# Fitting a minibinder to an acyl-CoA thioesterase

The target is an acyl-CoA thioesterase from Chloroflexota, or possibly one domain of it.

Target sequence: MNPYRFNTPITVRYGDLDPQWHVNNARFLTFAEQARFAYLMELGLFDGKSFWDLPLIVGDIHCRYLVPIDPGVTVVISTGIVSIGNKSLVMGSMITSDDGKVVHAEIETVMVAYDYRTKKAVLVSDELRSTFETYEGKPFSKAER

The site is a set of strands and an adjoining loop, where hydrophobic patches lie among charged side chains. A 63-residue minibinder meets it with its first two helices and the loop that follows them.

Starting binder sequence: SRELTPEQQDELFELIREDPDAVVDFIEERAEELGIGLGERVFTYSAEELEELRELIREREAQ

The two are predicted to dock like this:
């Protein structure tokens, strides 16, 4: 079962293909980026204009490539929050066929609460944590040190 | 610089979910050693680095 409810449809184009006529693996990360921004916009954390108002950066991103994506299809990227620590959170994404029957990839993205001036991680504010908890409808425990 | 095995990739996914703060600490240290800012590059993990991350998380759990 797909655990994520926020969906971003993406149409695959010929420019996305590798020499074997499948979607280039690097494009999976680009699709995840589009979905991540759409998710953050839905939550009111990003208005599409200024990254400096978004107190999060991508610290790390990992993709498990399961089934190649064929040309000319629409895929759906489902996105949500997996866990929230003290200074970070994990966004999960799943790339599926339009009908949801094929799972193409699973992606985890570590987002870091971030101060652009010091270029250092900072604590996830109570406001930011509450925004995710309210949208996802569940609490996220802080990691114990 | 060598690719992780599928088993190592599975472990990395689990470690990331388990203790994302440890992952951030690990990445910040790597960025500082390379003289770059956090988030300027996407890092890939070697098998040695995965072992170092695993050890870091286990030490944090033992505290």
């Amino acid at each position: 079962m797909n655990p994520y409810r926020f969906n971003t449809p993406i149409t695959v184009r010929y420019g996305d293909l590798d020499p074997q006529w499948h979607v280039n693996n690097a494009r999976f990360l680009t699709f995840a980026e589009q979905a991540r921004f759409a998710y953050l916009m839905e939550l009111g954390l990003f208005d599409g204009k200024s990254f400096w108002d978004l107190p999060l950066i991508v610290g790390d991103i990992h993709c498990r490539y399961l089934v190649p994506i064929d040309p000319g299809v629409t895929v759906v990227i489902s996105t949500g929050i997996v866990s929230i620590g003290n200074k970070s959170l994990v966004m999960g994404s799943m790339i599926t066929s339009d009908d949801g029957k094929v799972v193409h990839a699973e992606i985890e993205t570590v987002m870091v609460a971030y101060d652009y001036r010091t270029k250092k991680a900072v604590l996830v504010s109570d406001e930011l944590r509450s925004t995710f908890e309210t949208y996802e409808g569940k609490p996220f425990s802080k990691a114990e040190r | 610089s060598r690719e992780l095995t599928p088993e190592q990739q599975d472990e990395l996914f689990e470690l990331i979910r388990e203790d994302p703060d440890a992952v951030v600490d690990f990445i910040e240290e790597r960025a500082e050693e390379l003289g770059i800012g956090l988030g300027e590059r996407v890092f890939t993990y070697s098998a040695e680095e995965l072992e170092e991350l695993r050890e870091l998380i286990r030490e944090r759990e033992a505290q």

Every structure and every effect on binding described here is computed rather than measured. Each candidate is made from the working design, the best so far, and compared with it. All mutations are in the binder.

## Around the target's D60 and H62

The first candidate is R30K/Y45W. R30 on helix 2 has no steady target contact, while loop residue Y45 hydrogen-bonds to target D60 and rests against D60 and H62. Would the pair be worth keeping?

Prediction: Not especially; binding barely changes. K30 stays uninvolved, and W45 keeps the hydrogen bond without the packing. A few contacts elsewhere also lapse, apparently at little cost.

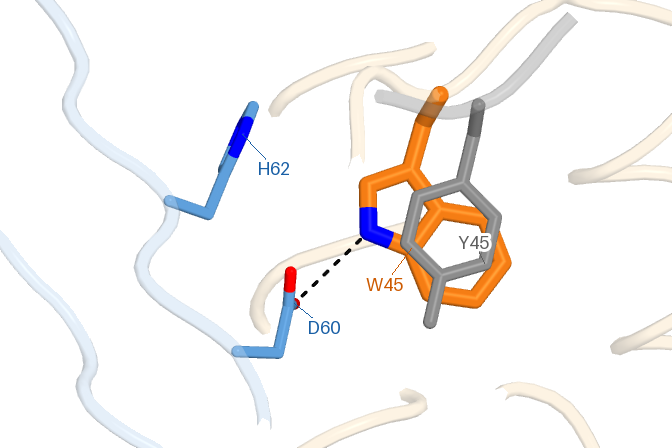
Y45W beside target D60 and H62, with the old side chain gray, the new one orange and target residues blue. Dashes in these pictures mark polar contacts in a single prediction; the text counts only contacts that most of the models share.

On helix 1, I16 lies against target H62 and V90. Which direction does binding move with I16T?

Prediction: Upward, and T16 enters the working design. Threonine gives up V90 but stays against H62 and adds a hydrogen bond to it. A small, branched side chain with a hydroxyl probably suits the polar histidine better than pure hydrocarbon does.

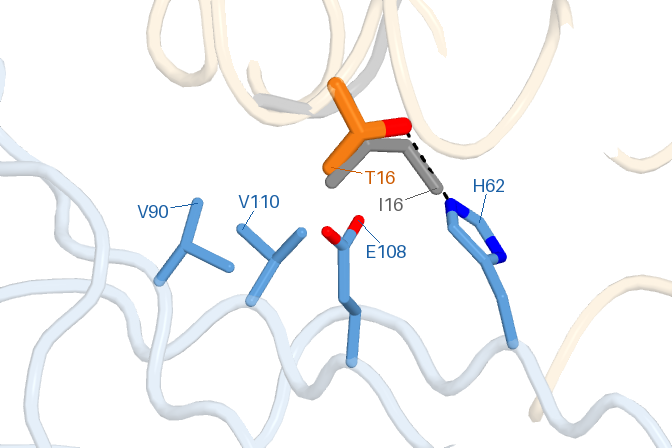
I16T with target H62, V90, E108 and V110.

## The target's S88 and R145

In D19L/P20I, the old D19 has no lasting contact, while P20 touches target V90 and makes a backbone hydrogen bond to S88. Is this candidate's binding stronger or weaker?

Prediction: Much weaker. L19 reaches target R145 and I20 meets S88, L89 and V90, but hydrogen bonds to target S83, K87 and S88 are lost. Aspartate followed by proline often starts a helix well, so the pair may disturb the start of helix 2, though neither mutation can be blamed alone.

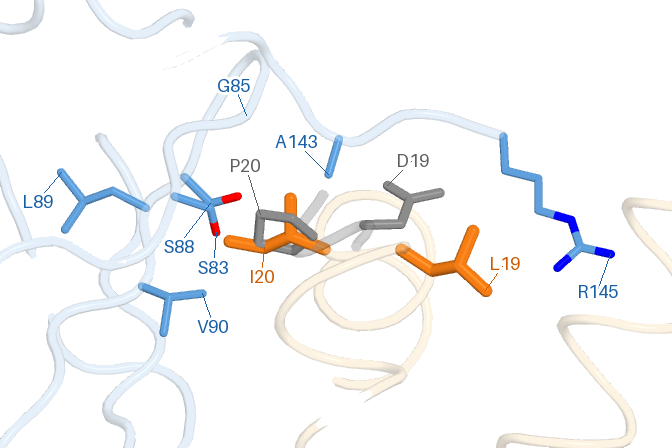
D19L/P20I with target residues including S88, L89, V90 and R145.

R60, on helix 3, only grazes target R145. Would R60D bind better or worse than the working design?

Prediction: Far worse. The aspartate still grazes R145, while binder F13 loses target I107 and binder P20 loses its hydrogen bond to S88. These small changes do not explain so large a drop.

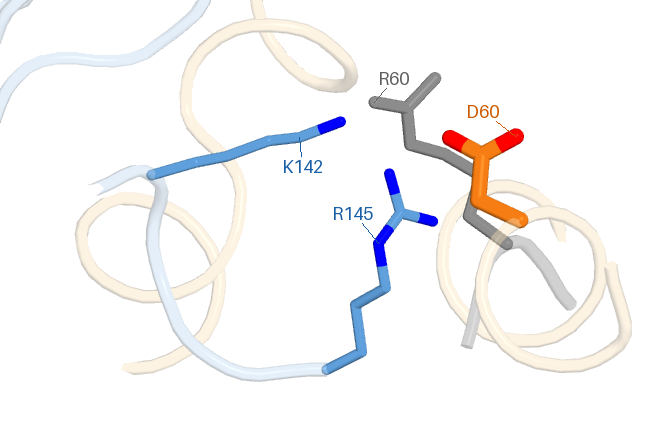
R60D with target K142 and R145.

## Across the strands and their edges

Binder F13 nestles among target H62, C63, R64, E106, I107 and E108. Does F13Y undermine what the working design does well?

Prediction: Yes, severely. Y13 retains only H62 and E108, and binder R17 loses its backbone hydrogen bond to target S83. The added hydroxyl probably does not fit, forcing the ring out of its seat.

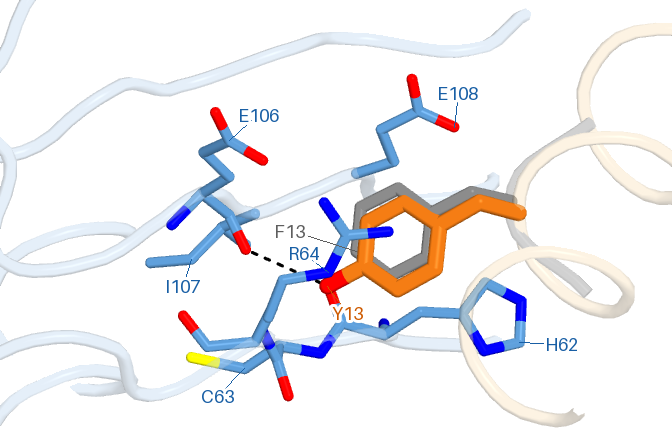
F13Y among target H62, C63, R64, E106, I107 and E108.

I27 on helix 2 covers target G59 and D60, while Y45 hydrogen-bonds to D60 and leans on D60 and H62. Briefly, what does I27F/Y45Q do to binding?

Prediction: It impairs it greatly. F27 touches only D60, and Q45 keeps only the hydrogen bond. Excess bulk at position 27, loss of the ring at 45, or both could be responsible.

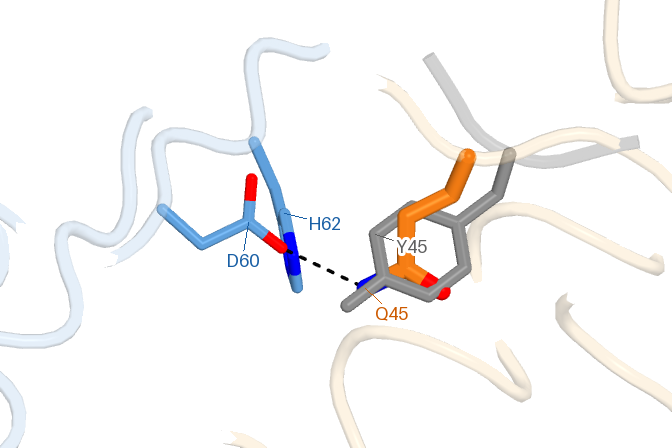
Y45Q with target D60 and H62.

A47P/E61A alters helix 3, where A47 has no regular partner and E61 brushes target R145. If adopted, would it help binding?

Prediction: Not especially; binding hardly shifts. Neither new residue holds a target contact, which may be why even proline is tolerated.

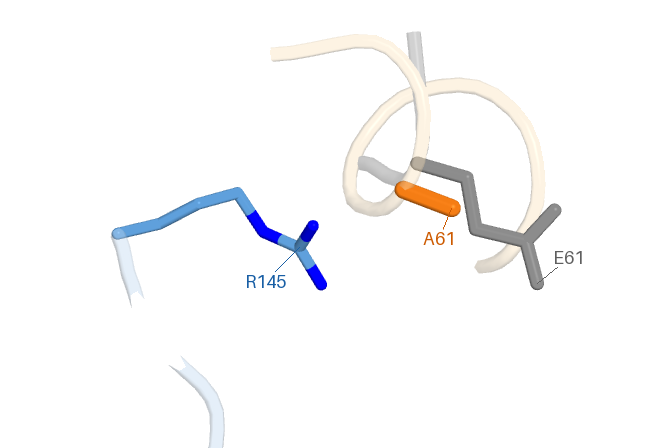
E61A with target R145.

Q9 lightly touches target R64, and V24 sits against target K87 and V112. Which way does binding move with Q9N/V24G?

Prediction: Sharply downward. No reliable bound arrangement emerges, so new contacts cannot be read. Glycine removes the valine's packing surface and tends to loosen helices, a plausible cause, although Q9N may contribute.

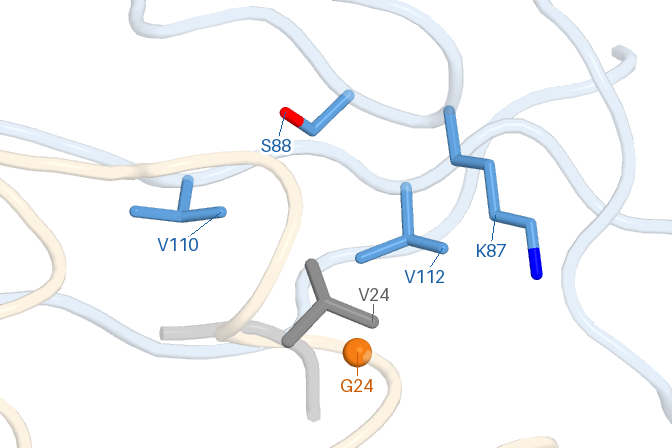
V24G with target K87, S88, V110 and V112.

G39I/R60E changes a loop glycine that skims target I57 and V58, along with the arginine that grazes R145. Which word fits its binding: stronger or weaker?

Prediction: Weaker, by a wide margin, and the binder cannot be placed with confidence. The loop may need glycine's flexibility, or an acid at binder position 60 may be harmful, as R60D suggests.

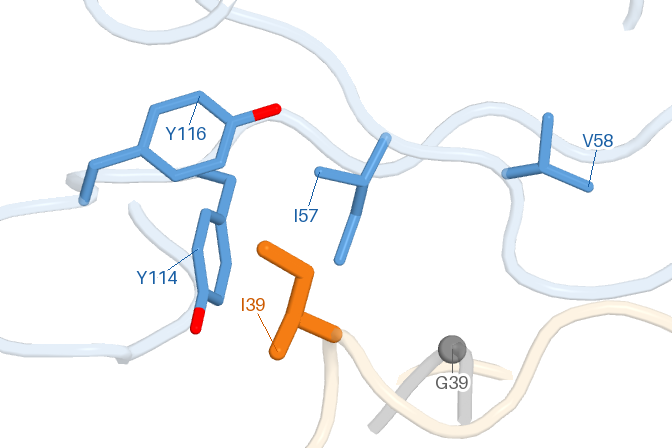
G39I with target I57, V58, Y114 and Y116.

E61A now comes alone, removing the glutamate that brushes target R145. Would it bind better or worse than the working design?

Prediction: Neither; about the same. Alanine makes no steady contact, suggesting that this marginal meeting of opposite charges contributes little.

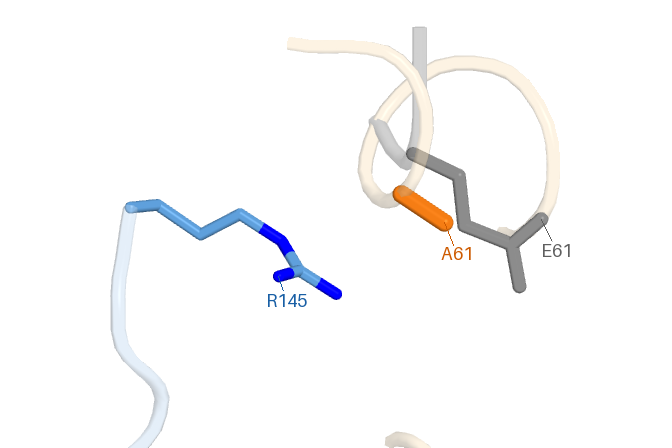
E61A near target R145.

Q9M/I27V replaces the glutamine at the fringe of target R64 and the isoleucine over target G59 and D60. Does it undermine the working design's binding?

Prediction: No, it builds on it, and both mutations are carried forward. M9 settles against R64, V27 keeps D60, and binder V23 now reaches D60 too. Methionine may suit the hydrocarbon stretch of the arginine, and the smaller valine may let helix 2 sit closer. Their contributions cannot be separated.

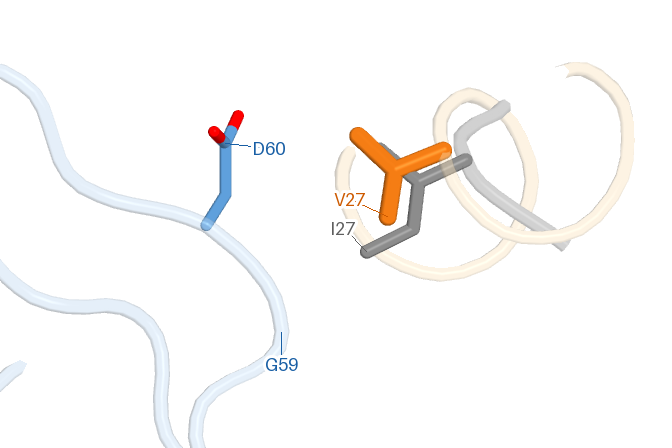
I27V with target G59 and D60.

F13 now contacts target H62, R64, E106, I107 and E108. In short, how does F13M affect binding?

Prediction: It has no real effect, so F13 stays. Methionine reaches the same residues, suggesting that nonpolar fit matters more here than an aromatic ring.

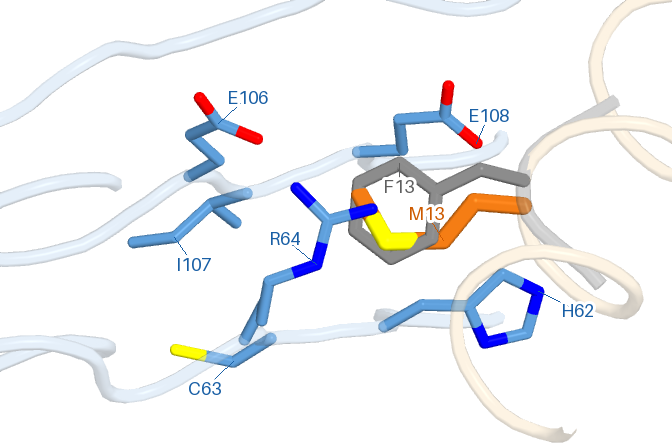
F13M among target H62, C63, R64, E106, I107 and E108.

Y45W returns alone, replacing the tyrosine that bonds to target D60 and lies against D60 and H62. Would it be worth adopting?

Prediction: Not especially; binding is about level. Tryptophan keeps both the hydrogen bond and the packing this time, while binder F13 loses I107. Either ring, each with a hydrogen-bond donor, seems adequate.

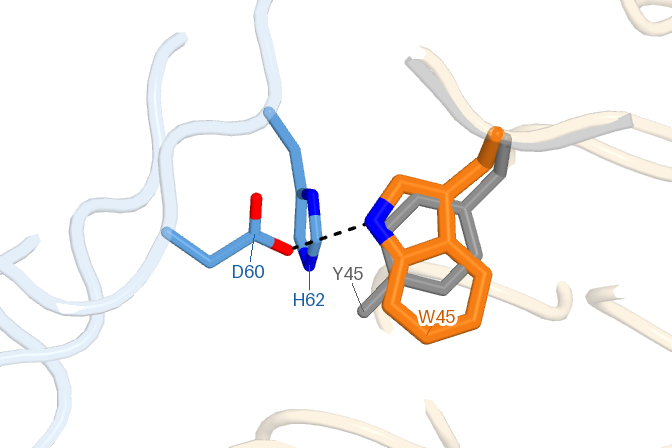
Y45W with target D60 and H62.

## The target's G85–K87 loop and its surroundings

Binder D21 tucks against target G85, N86 and K87, hydrogen-bonding to the backbone of N86, K87 and S88 and to the S88 side chain. Which direction does binding take with D21E?

Prediction: Steeply downward. Glutamate keeps most of those bonds but loses the packing with G85 and K87, and binder R17 and P20 lose their backbone hydrogen bonds. The charge is unchanged, so the extra methylene probably pushes the binder away from the loop.

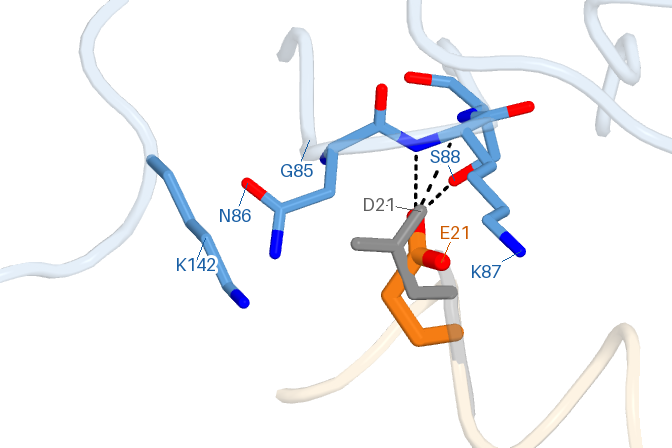
D21E with target G85, N86, K87, S88 and K142.

E18 on helix 1 makes only glancing contact with target R145. Is binding stronger or weaker with E18Q?

Prediction: Neither; about equal. Glutamine just reaches target K142 instead, so the charge here appears dispensable.

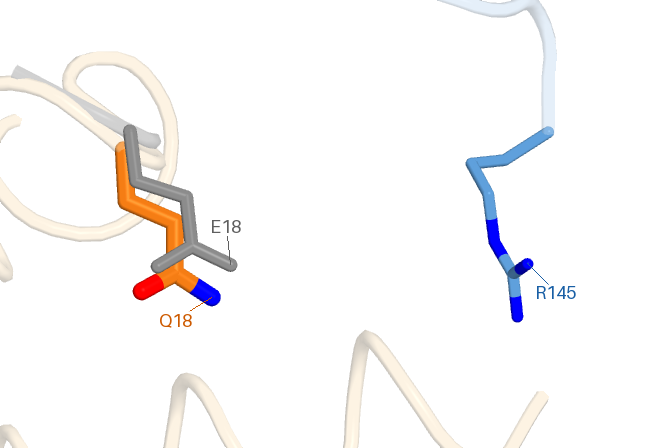
E18Q with target R145.

V24E swaps the valine resting on target K87 and V112 for glutamate. Would it bind better or worse than the working design?

Prediction: Far worse, with no dependable model of the complex. Although lysine offers an opposite charge, this spot probably needs nonpolar contact with V112 and the lysine's stem. That would also fit the result of Q9N/V24G.

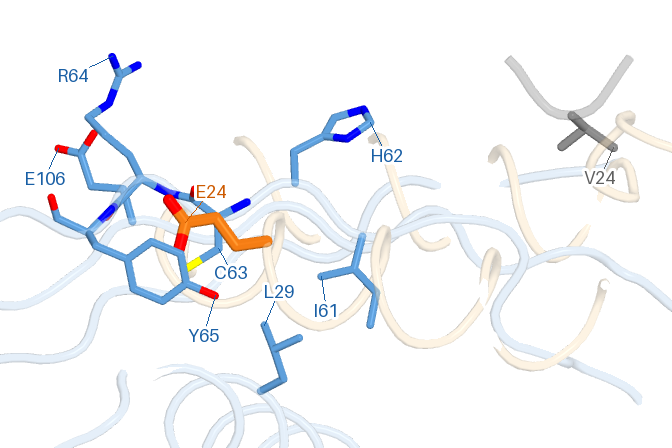
V24E laid onto the earlier design's pose, with target residues including I61, H62, C63 and R64.

## The periphery and the target's R64

L34 on helix 2 has no consistent contact with the target. Does L34A undermine the working design's binding?

Prediction: No, it keeps pace. Alanine also stays out of the interface, and binder L38 loses target Y114 without evident penalty.

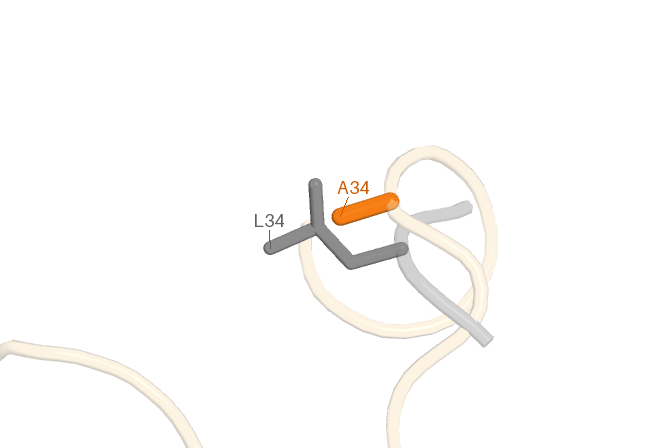
L34A, with no target residue close enough to be drawn.

Binder D10 forms a salt bridge with target R64. Briefly, what does D10E do to binding?

Prediction: Essentially nothing. The bridge survives, although binder F13 loses I107. A flexible arginine can presumably accommodate a longer acid more easily than the loop backbone facing D21 can.

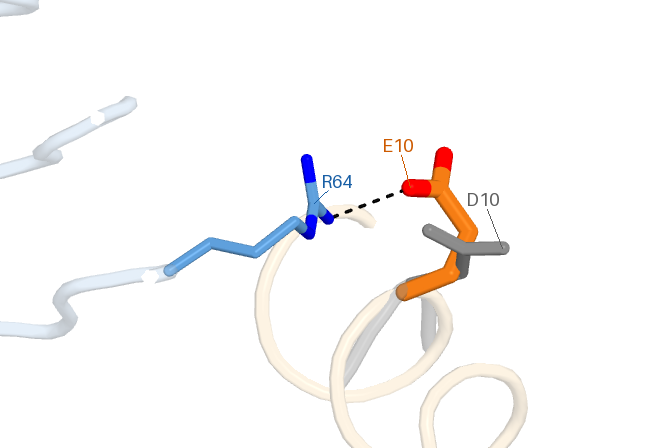
D10E with target R64.

F13M/R41K changes the ring lying among target H62, R64 and E106 through E108, plus a loop arginine with no steady contact. Would the pair be worth keeping?

Prediction: Not especially; binding barely changes. M13 touches only R64, E106 and E108, K41 stays uninvolved, and binder L38 loses Y114. Methionine again seems an adequate substitute.

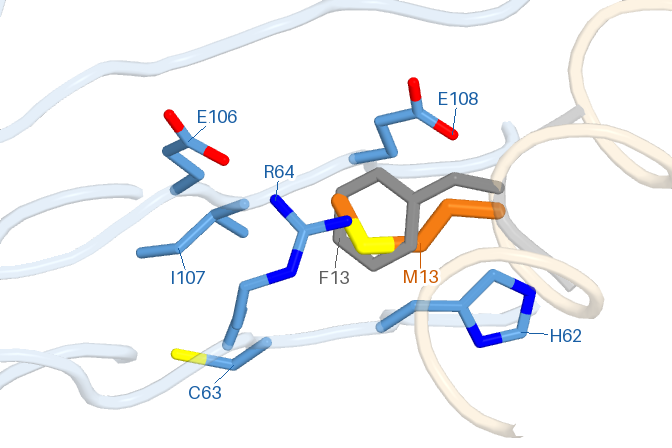
F13M with target H62, C63, R64, E106, I107 and E108.

## The whole interface

The best design carries Q9M/I16T/I27V. It is predicted to bind far better than the starting design, and its interface is modelled with confidence.

Final binder sequence: SRELTPEQMDELFELTREDPDAVVDFVEERAEELGIGLGERVFTYSAEELEELRELIREREAQ

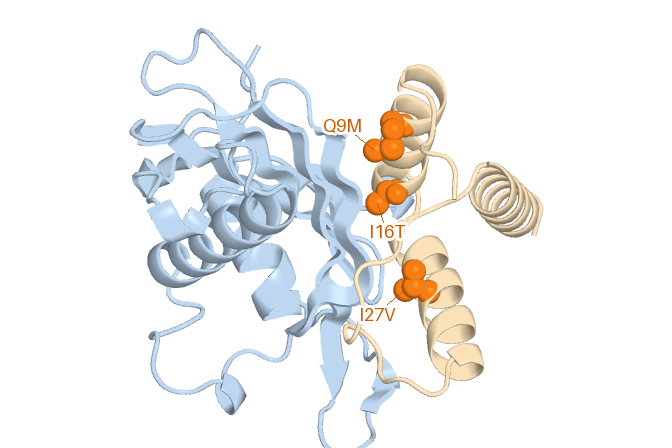
The final complex, with the target pale blue, the binder pale orange and the side chains changed by Q9M/I16T/I27V as orange spheres.

On helix 1, the predictions favor phenylalanine or methionine at position 13 and threonine at 16 to hydrogen-bond with target H62. Either acid at 10 pairs with target R64, and binder R17, never varied, pairs with E108. Methionine at 9 is favored together with valine at 27.

On helix 2, they favor the short aspartate at 21 against the target's loop, valine at 24, and keeping D19 and P20 where the helix begins. In the binder's following loop, tyrosine or tryptophan at 45 serves target D60. Binder D25 pairs with target K87, and binder L38 covers I57, V112 and Y114, though neither position is tested.

The predictions argue against tyrosine at 13, glutamate at 21 or 24, and aspartate at binder position 60. They also disfavor D19L/P20I, I27F/Y45Q, Q9N/V24G and G39I/R60E as pairs. At the closely fitted positions 13 and 21, even one added hydroxyl or methylene can sharply reduce predicted binding.